# Substitutions in a minibinder against a TfoX C-terminal domain

Target, a TfoX C-terminal domain-containing protein from Rhodobacterales: MGTPLDSLRNIGPAMTDRFVRIGIRDVEGFRAMGADAAYARMLTEGERPHIMVFTAMVLALQGRDWRALSSADKADIKARYTSCRTLVEKGELPPPAQDPDEAAISPELSAFLDHMGLSPR

Starting 63-residue minibinder: PKYTKEDREAAEALRKLLRAYDKDKEAEVYDFFAKIEKRLGENNILDYFLEFFDDDDFEPFFN

This is the structural model for those sequences.
């Protein structure tokens, strides 16, 4: 059991449900996929395009609030959002954003968390 | 309804601000974001945007 998605800034119950539909159940899974690949998968599931959804996902992974966007941030978000939409229209997806070794909770940590309280008995 | 009349009125005000958006209005947009976030909680602002706004509403903000 990983870190709850709603522990991230900007992520509430409805967004948590959207993540679960694409197979992301925790923050660790979201971080491994990255905002671009995750958002593109949401689009393939039929979610209507919404730049503020993508923005919120980017900011959530960065731990930033909405008032922190510079002009460079907005340009980066717009380019990545447009790329997600273009790729999905072509039947493609962005690659996952993180190195699998960096993105995953180690097997040892996962087992430790299970034994320490996420599997009560 | 999930959202109050105040929530709907705030969304309409923000939508009008975004329709007339230019760089002089950027501080006002962030002020709206802060007010919405304070009232709804930081985890719920996105659900609010999904409820009341379409993608095209924010296009001027990202230019």
């Amino acid at each position: 059991m990983g870190t709850p998605l709603d522990s991230l800034r900007n992520i509430g119950p409805a967004m948590t449900d959207r993540f679960v539909r694409i197979g992301i159940r925790d923050v660790e899974g979201f971080r491994a996929m990255g905002a671009d690949a995750a958002y593109a998968r949401m689009l393939t599931e039929g979610e209507r395009p919404h730049i503020m959804v993508f923005t919120a996902m980017v900011l959530a992974l960065q731990g930033r609030d909405w008032r922190a966007l510079s002009s460079a941030d907005k340009a980066d978000i717009k380019a990545r959002y447009t790329s997600c939409r273009t790729l999905v229209e072509k039947g493609e997806l962005p690659p996952p954003a993180q190195d699998p070794d960096e993105a995953a909770i180690s097997p040892e940590l996962s087992a430790f968390l299970d034994h320490m309280g996420l599997s009560p008995r | 309804p999930k959202y109050t009349k105040e929530d709907r009125e705030a969304a309409e005000a923000l939508r009008k601000l975004l329709r007339a958006y230019d760089k002089d209005k950027e501080a006002e947009v962030y002020d709206f974001f802060a007010k919405i976030e304070k009232r709804l909680g930081e985890n719920n602002i996105l659900d609010y945007f999904l409820e009341f706004f379409d993608d095209d509403d924010f296009e001027p903000f990202f230019n």

The target site has a nonpolar patch around I51, M52, V53 and W66, a loop running from L8 to G12, and a basic rim that includes R9, R18, R67, K74 and R85. The binder meets it with helices 2, 3 and 4. All structures and effects on binding come from computational prediction, and none is measured. Each round starts from the baseline, the best design so far.

## Round 1: L46P

Predicted affinity rises with L46P, which becomes the baseline. In binder helix 3, leucine lies against target M15, V53 and A56, whereas proline rests on target N10 and M15. Binder N43 gains a hydrogen bond to the target N10 backbone, and binder D47 a salt bridge with target R18. The rigid ring may help seat this helix against the target loop.

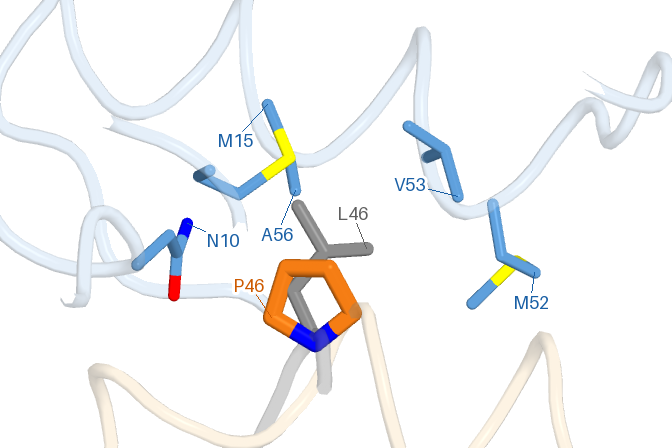
L46P near target N10, M15, V53 and A56, with the old side chain gray, the new one orange and target residues blue. Each close-up shows one of several predicted models, with close polar atoms joined by dashes; the discussion ignores those that don't recur across predictions.

## Round 2: F33L+F62D

F33L+F62D is predicted to be strongly deleterious and is discarded. In the baseline, binder F33 covers target M52 and W66, while binder F62 sits among target I51, M52, K74 and I77. The variant cannot be placed reliably. Shrinking one aromatic and making the other charged probably undermines the nonpolar core, though their effects cannot be separated.

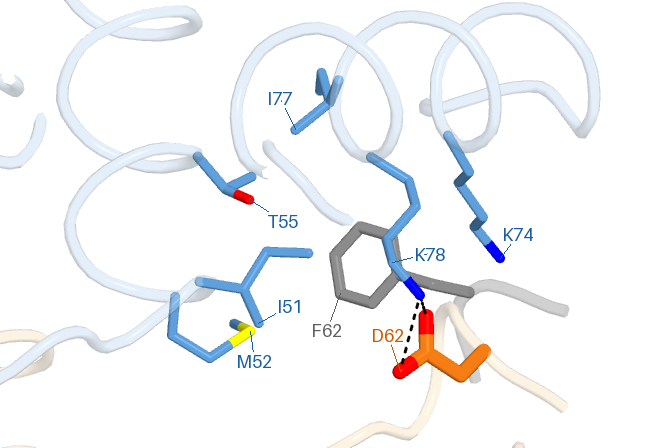
F62D beside target I51, M52, K74 and I77.

## Round 3: F33W+L50S

With F33W+L50S, predicted affinity falls, so the baseline stays. Tryptophan keeps the contacts with target M52 and W66. In helix 3, serine retains the backbone hydrogen bond to target R48 but loses leucine's contact with target H50 and V53. Binder F49 also leaves target W66. Either the shorter serine or the bulkier tryptophan could be responsible.

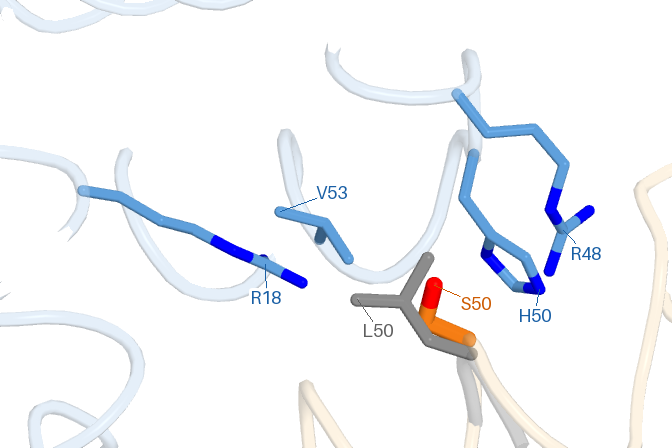
L50S with target R18, R48, H50 and V53.

## Round 4: L50E

L50E is predicted to be beneficial and is carried forward. Glutamate preserves the contacts with target R48, H50 and V53 and adds a salt bridge to target R18, which binder D47 gives up. The position appears to suit a side chain long enough to lie along the nonpolar surface and end in a negative charge.

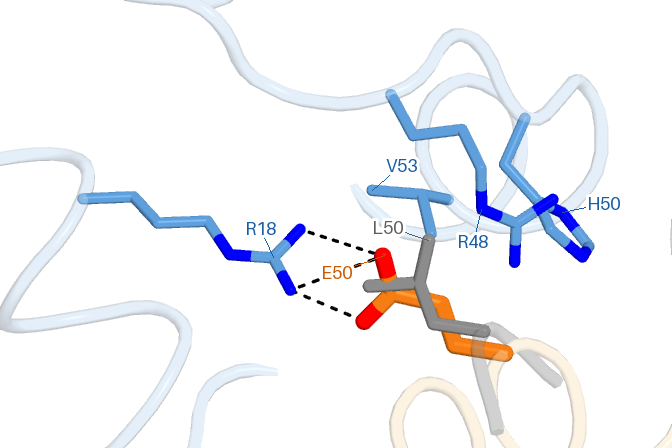
L50E among target R18, R48, H50 and V53.

## Round 5: E42P

E42P is predicted to be neutral and is not kept. Binder E42, in helix 3, lies against target R9 and forms a salt bridge with it, while proline only grazes target N10. That exposed ion pair seems dispensable.

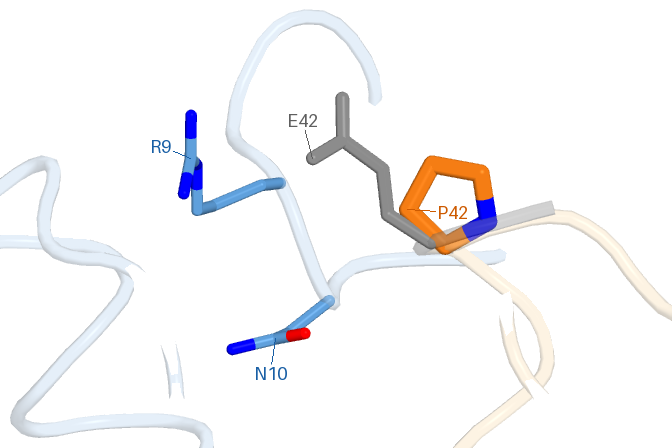
E42P next to target R9 and N10.

## Round 6: E42M+D54G

Predicted affinity is about unchanged by E42M+D54G, and the baseline stands. Methionine stays against target R9 without the salt bridge and makes a backbone hydrogen bond with target N10. Binder loop residue D54 only skims target R48 and H50, so glycine has little contact to lose.

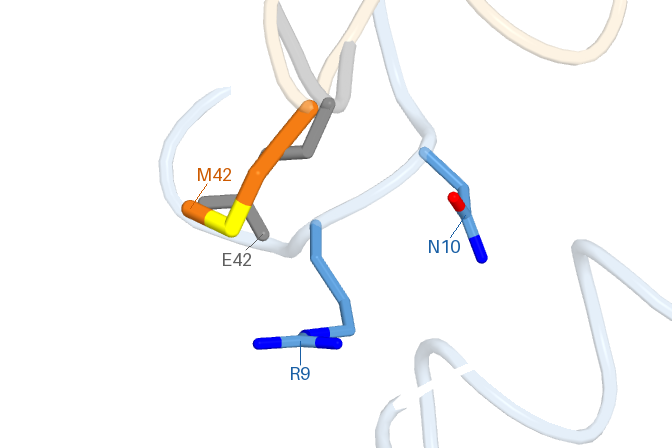
E42M alongside target R9 and N10.

## Round 7: E42P+I45M

Predicted affinity rises with E42P+I45M, the new baseline. Proline again gives up the salt bridge to target R9. In helix 3, methionine touches target W66 as isoleucine did, and binder P46 regains a contact with target M15 lost in round 4. Since E42P alone is neutral, the gain points to I45M, by itself or together with the proline. The flexible methionine may fit the tryptophan better.

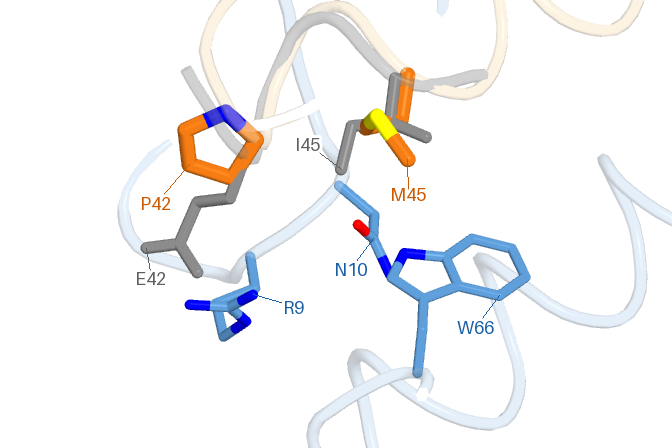
E42P+I45M with target R9, N10 and W66.

## Round 8: P46G

P46G is predicted to be deleterious and is dropped. Proline rests on target N10, M15 and A56, whereas glycine makes only glancing contacts. Binder N43 rearranges its hydrogen bonds along the target loop and loses its nonpolar contact with target I11. Glycine probably costs both surface contact and backbone rigidity.

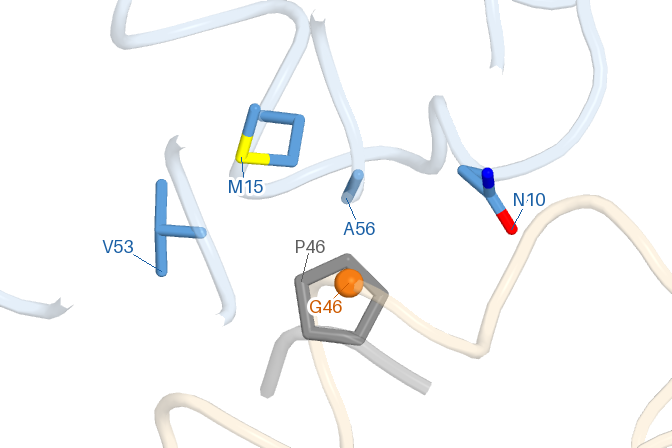
P46G facing target N10, M15, V53 and A56.

## Round 9: F53L

The predicted effect of F53L is neutral, leaving the baseline as it is. This binder loop residue hydrogen bonds to target H50 through its backbone, which leucine does equally well. The aromatic ring appears unnecessary for that contact.

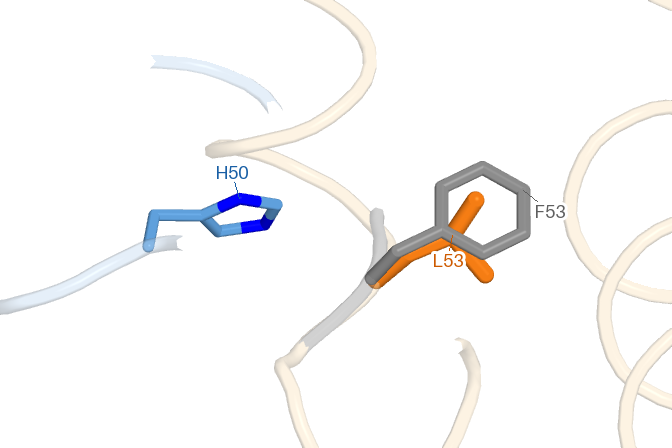
F53L beside target H50.

## Round 10: P42V

Predicted affinity falls sharply with P42V, which is rejected. Binder P42 only brushes target R9 and N10, yet the valine variant has no dependable placement. The contacts do not explain this. Since glutamate, methionine and proline are tolerated, valine's β-branching may disturb the start of helix 3.

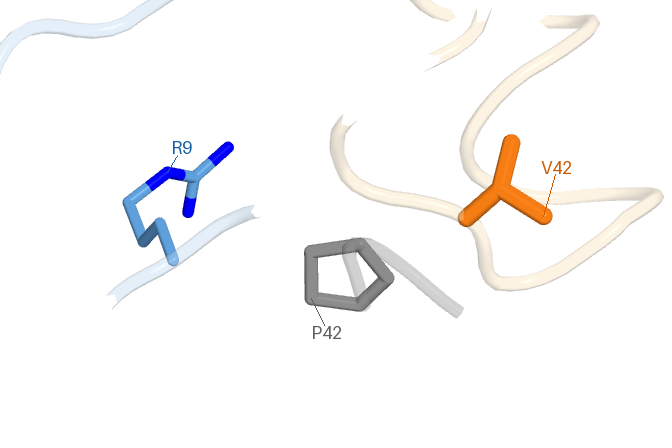
P42V near target R9, with the variant laid onto the earlier design's pose.

## Round 11: F53A+F61R

F53A+F61R is predicted to be strongly deleterious and is set aside. In the baseline, the backbone of binder F53 bonds to target H50, and binder F61 in helix 4 lies against target K74 and hydrogen bonds to it through the backbone. No trustworthy complex emerges for the variant. Arginine may be repelled by the lysine, or alanine may be too small to support the binder loop.

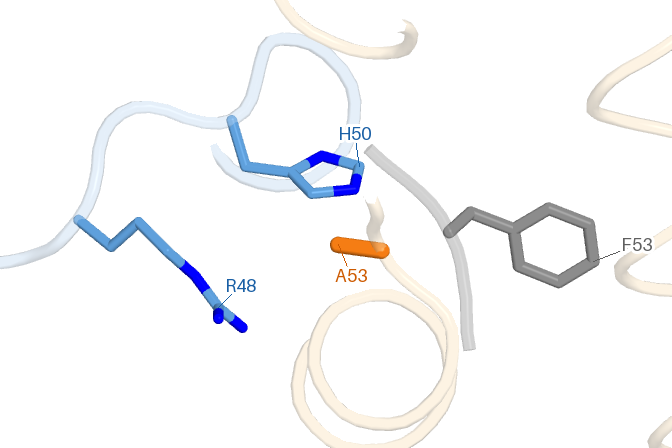
F53A with target R48 and H50.

## Round 12: N43V

N43V brings a large fall in predicted affinity and is not retained. Binder N43, in helix 3, hydrogen bonds to the backbone of target D6, N10 and I11, rests against target I11, and pairs its own backbone with target G12. Valine merely lies against target G12. Lacking an amide, it cannot satisfy the loop's exposed backbone groups, which likely accounts for the loss.

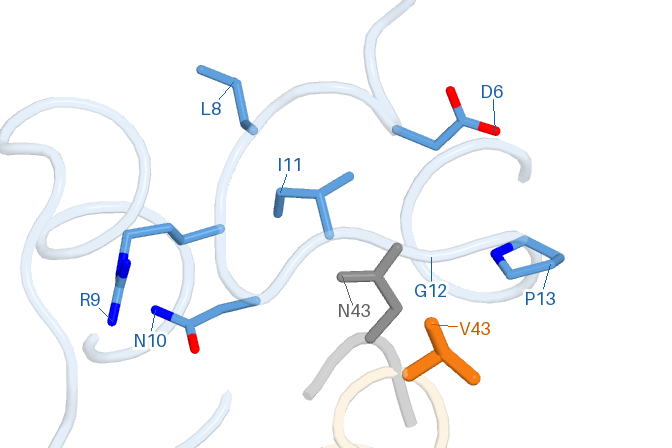
N43V against the target stretch from D6 to P13, including N10, I11 and G12.

## Round 13: A34D+P46L

Predicted affinity falls with A34D+P46L, and the baseline holds. In helix 2, aspartate turns a nonpolar contact with target R67 into a salt bridge. Leucine reaches target M15, M52, V53 and A56 but leaves target N10. Elsewhere, binder E26 loses target K74 and binder F33 loses target M52. The result fits the preference for proline in round 1, although A34D may contribute.

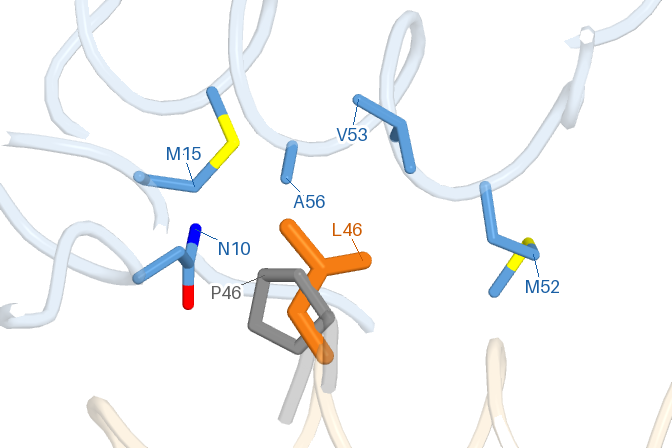
P46L among target N10, M15, M52, V53 and A56.

## Round 14: N63W

N63W is predicted to be deleterious and goes no further. The binder's terminal asparagine hydrogen bonds to target K78, while tryptophan lies against target I51 and K78 without that bond. The added nonpolar contact apparently does not make up for the polar one.

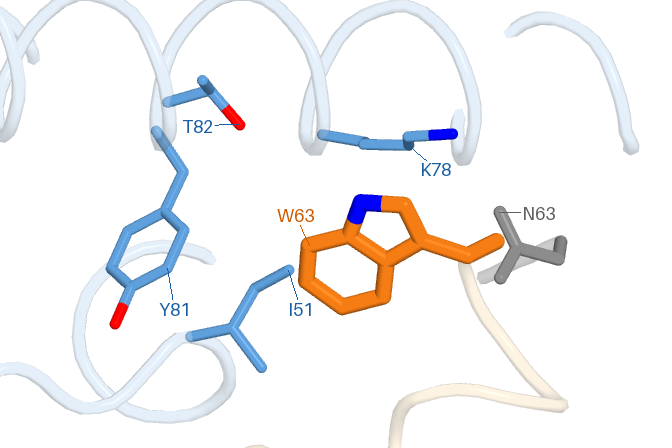
N63W near target I51, K78, Y81 and T82.

## Round 15: K25L+P46G

K25L+P46G lowers predicted affinity and is discarded. Neither lysine nor leucine at binder position 25, in helix 2, has a lasting contact with the target. Glycine again loosens contact with target N10, M15 and A56, and binder N43 shifts as in round 8. P46G alone is probably enough to explain the fall.

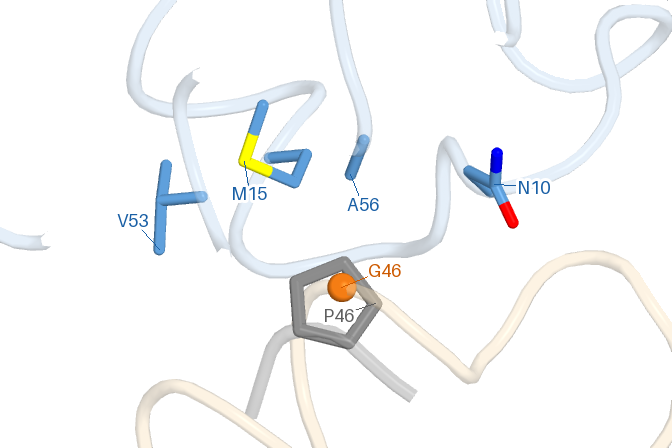
P46G with target N10, M15, V53 and A56.

## Round 16: D55S

D55S is predicted to be neutral and is not adopted. In helix 4, serine loses aspartate's salt bridge with target R85 and its nonpolar contact with target I51 and Y81. It keeps the hydrogen bonds to the target I51 backbone and Y81, suggesting that these matter more than the charge.

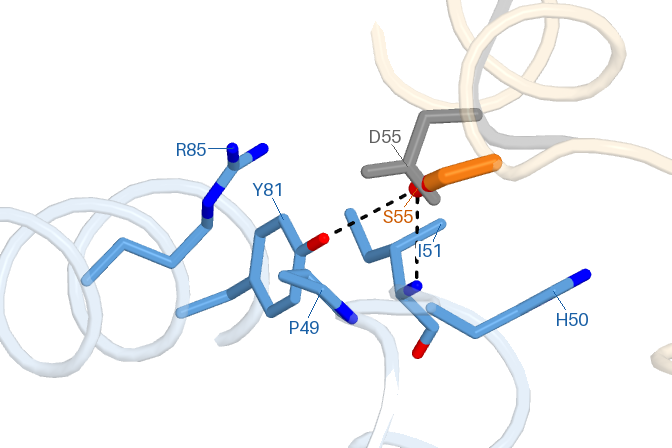
D55S beside target H50, I51, Y81 and R85.

## Round 17: A27D+A34S

A27D+A34S is predicted to be beneficial and becomes the baseline. In helix 2, binder A27 has no lasting target contact, but aspartate forms a salt bridge with target R67, and binder D31 now does too. Serine touches that arginine more lightly than alanine did. Acidic residues gathering around it plausibly explain the gain, though neither substitution is tested alone.

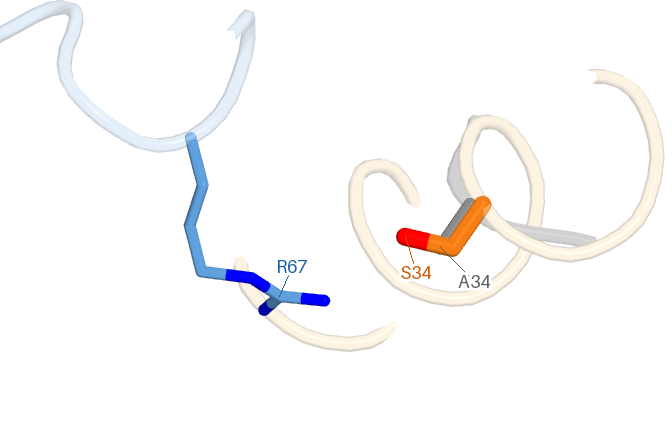
A34S next to target R67.

## The final design

The best design carries A27D+A34S+E42P+I45M+L46P+L50E. Its predicted affinity is far above that of the start, and its interface is modelled with confidence.

Final sequence: PKYTKEDREAAEALRKLLRAYDKDKEDEVYDFFSKIEKRLGPNNMPDYFEEFFDDDDFEPFFN

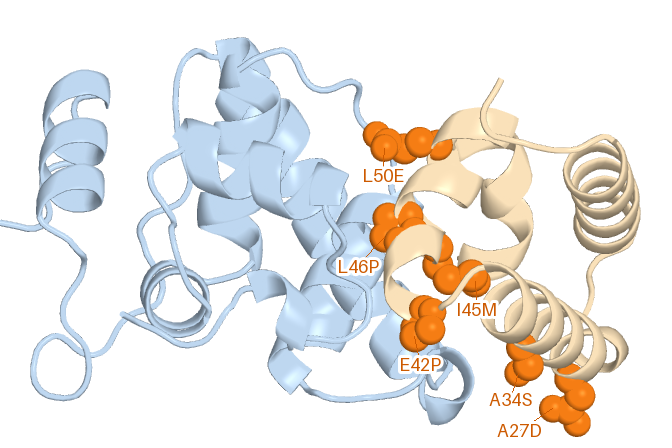
The final complex, with the target pale blue, the binder pale orange and the side chains that differ from the start as orange spheres.

## What this target wants from a binder

The predictions favor a large nonpolar core, with binder F33, F49, F58 and F62 around target M52, binder Y30 on target W66, and binder F61 against target K74. Variants that put a charge at binder 61 or 62 fare very poorly, although each also carries a second substitution.

In binder helix 3, they favor asparagine at 43 to bond to the target loop's backbone, proline over leucine or glycine at 46, and methionine at 45, at least alongside P42. Valine is best avoided at 42 and 43.

At the rim, the predictions favor well-placed acids: binder E50 toward target R18 and, less certainly, binder D27 and D31 toward target R67. The salt bridges from binder 42 and 55 appear dispensable. Small hydrogen-bonding side chains suit binder 55 and 63, and a bulky aromatic at 63 is disfavored.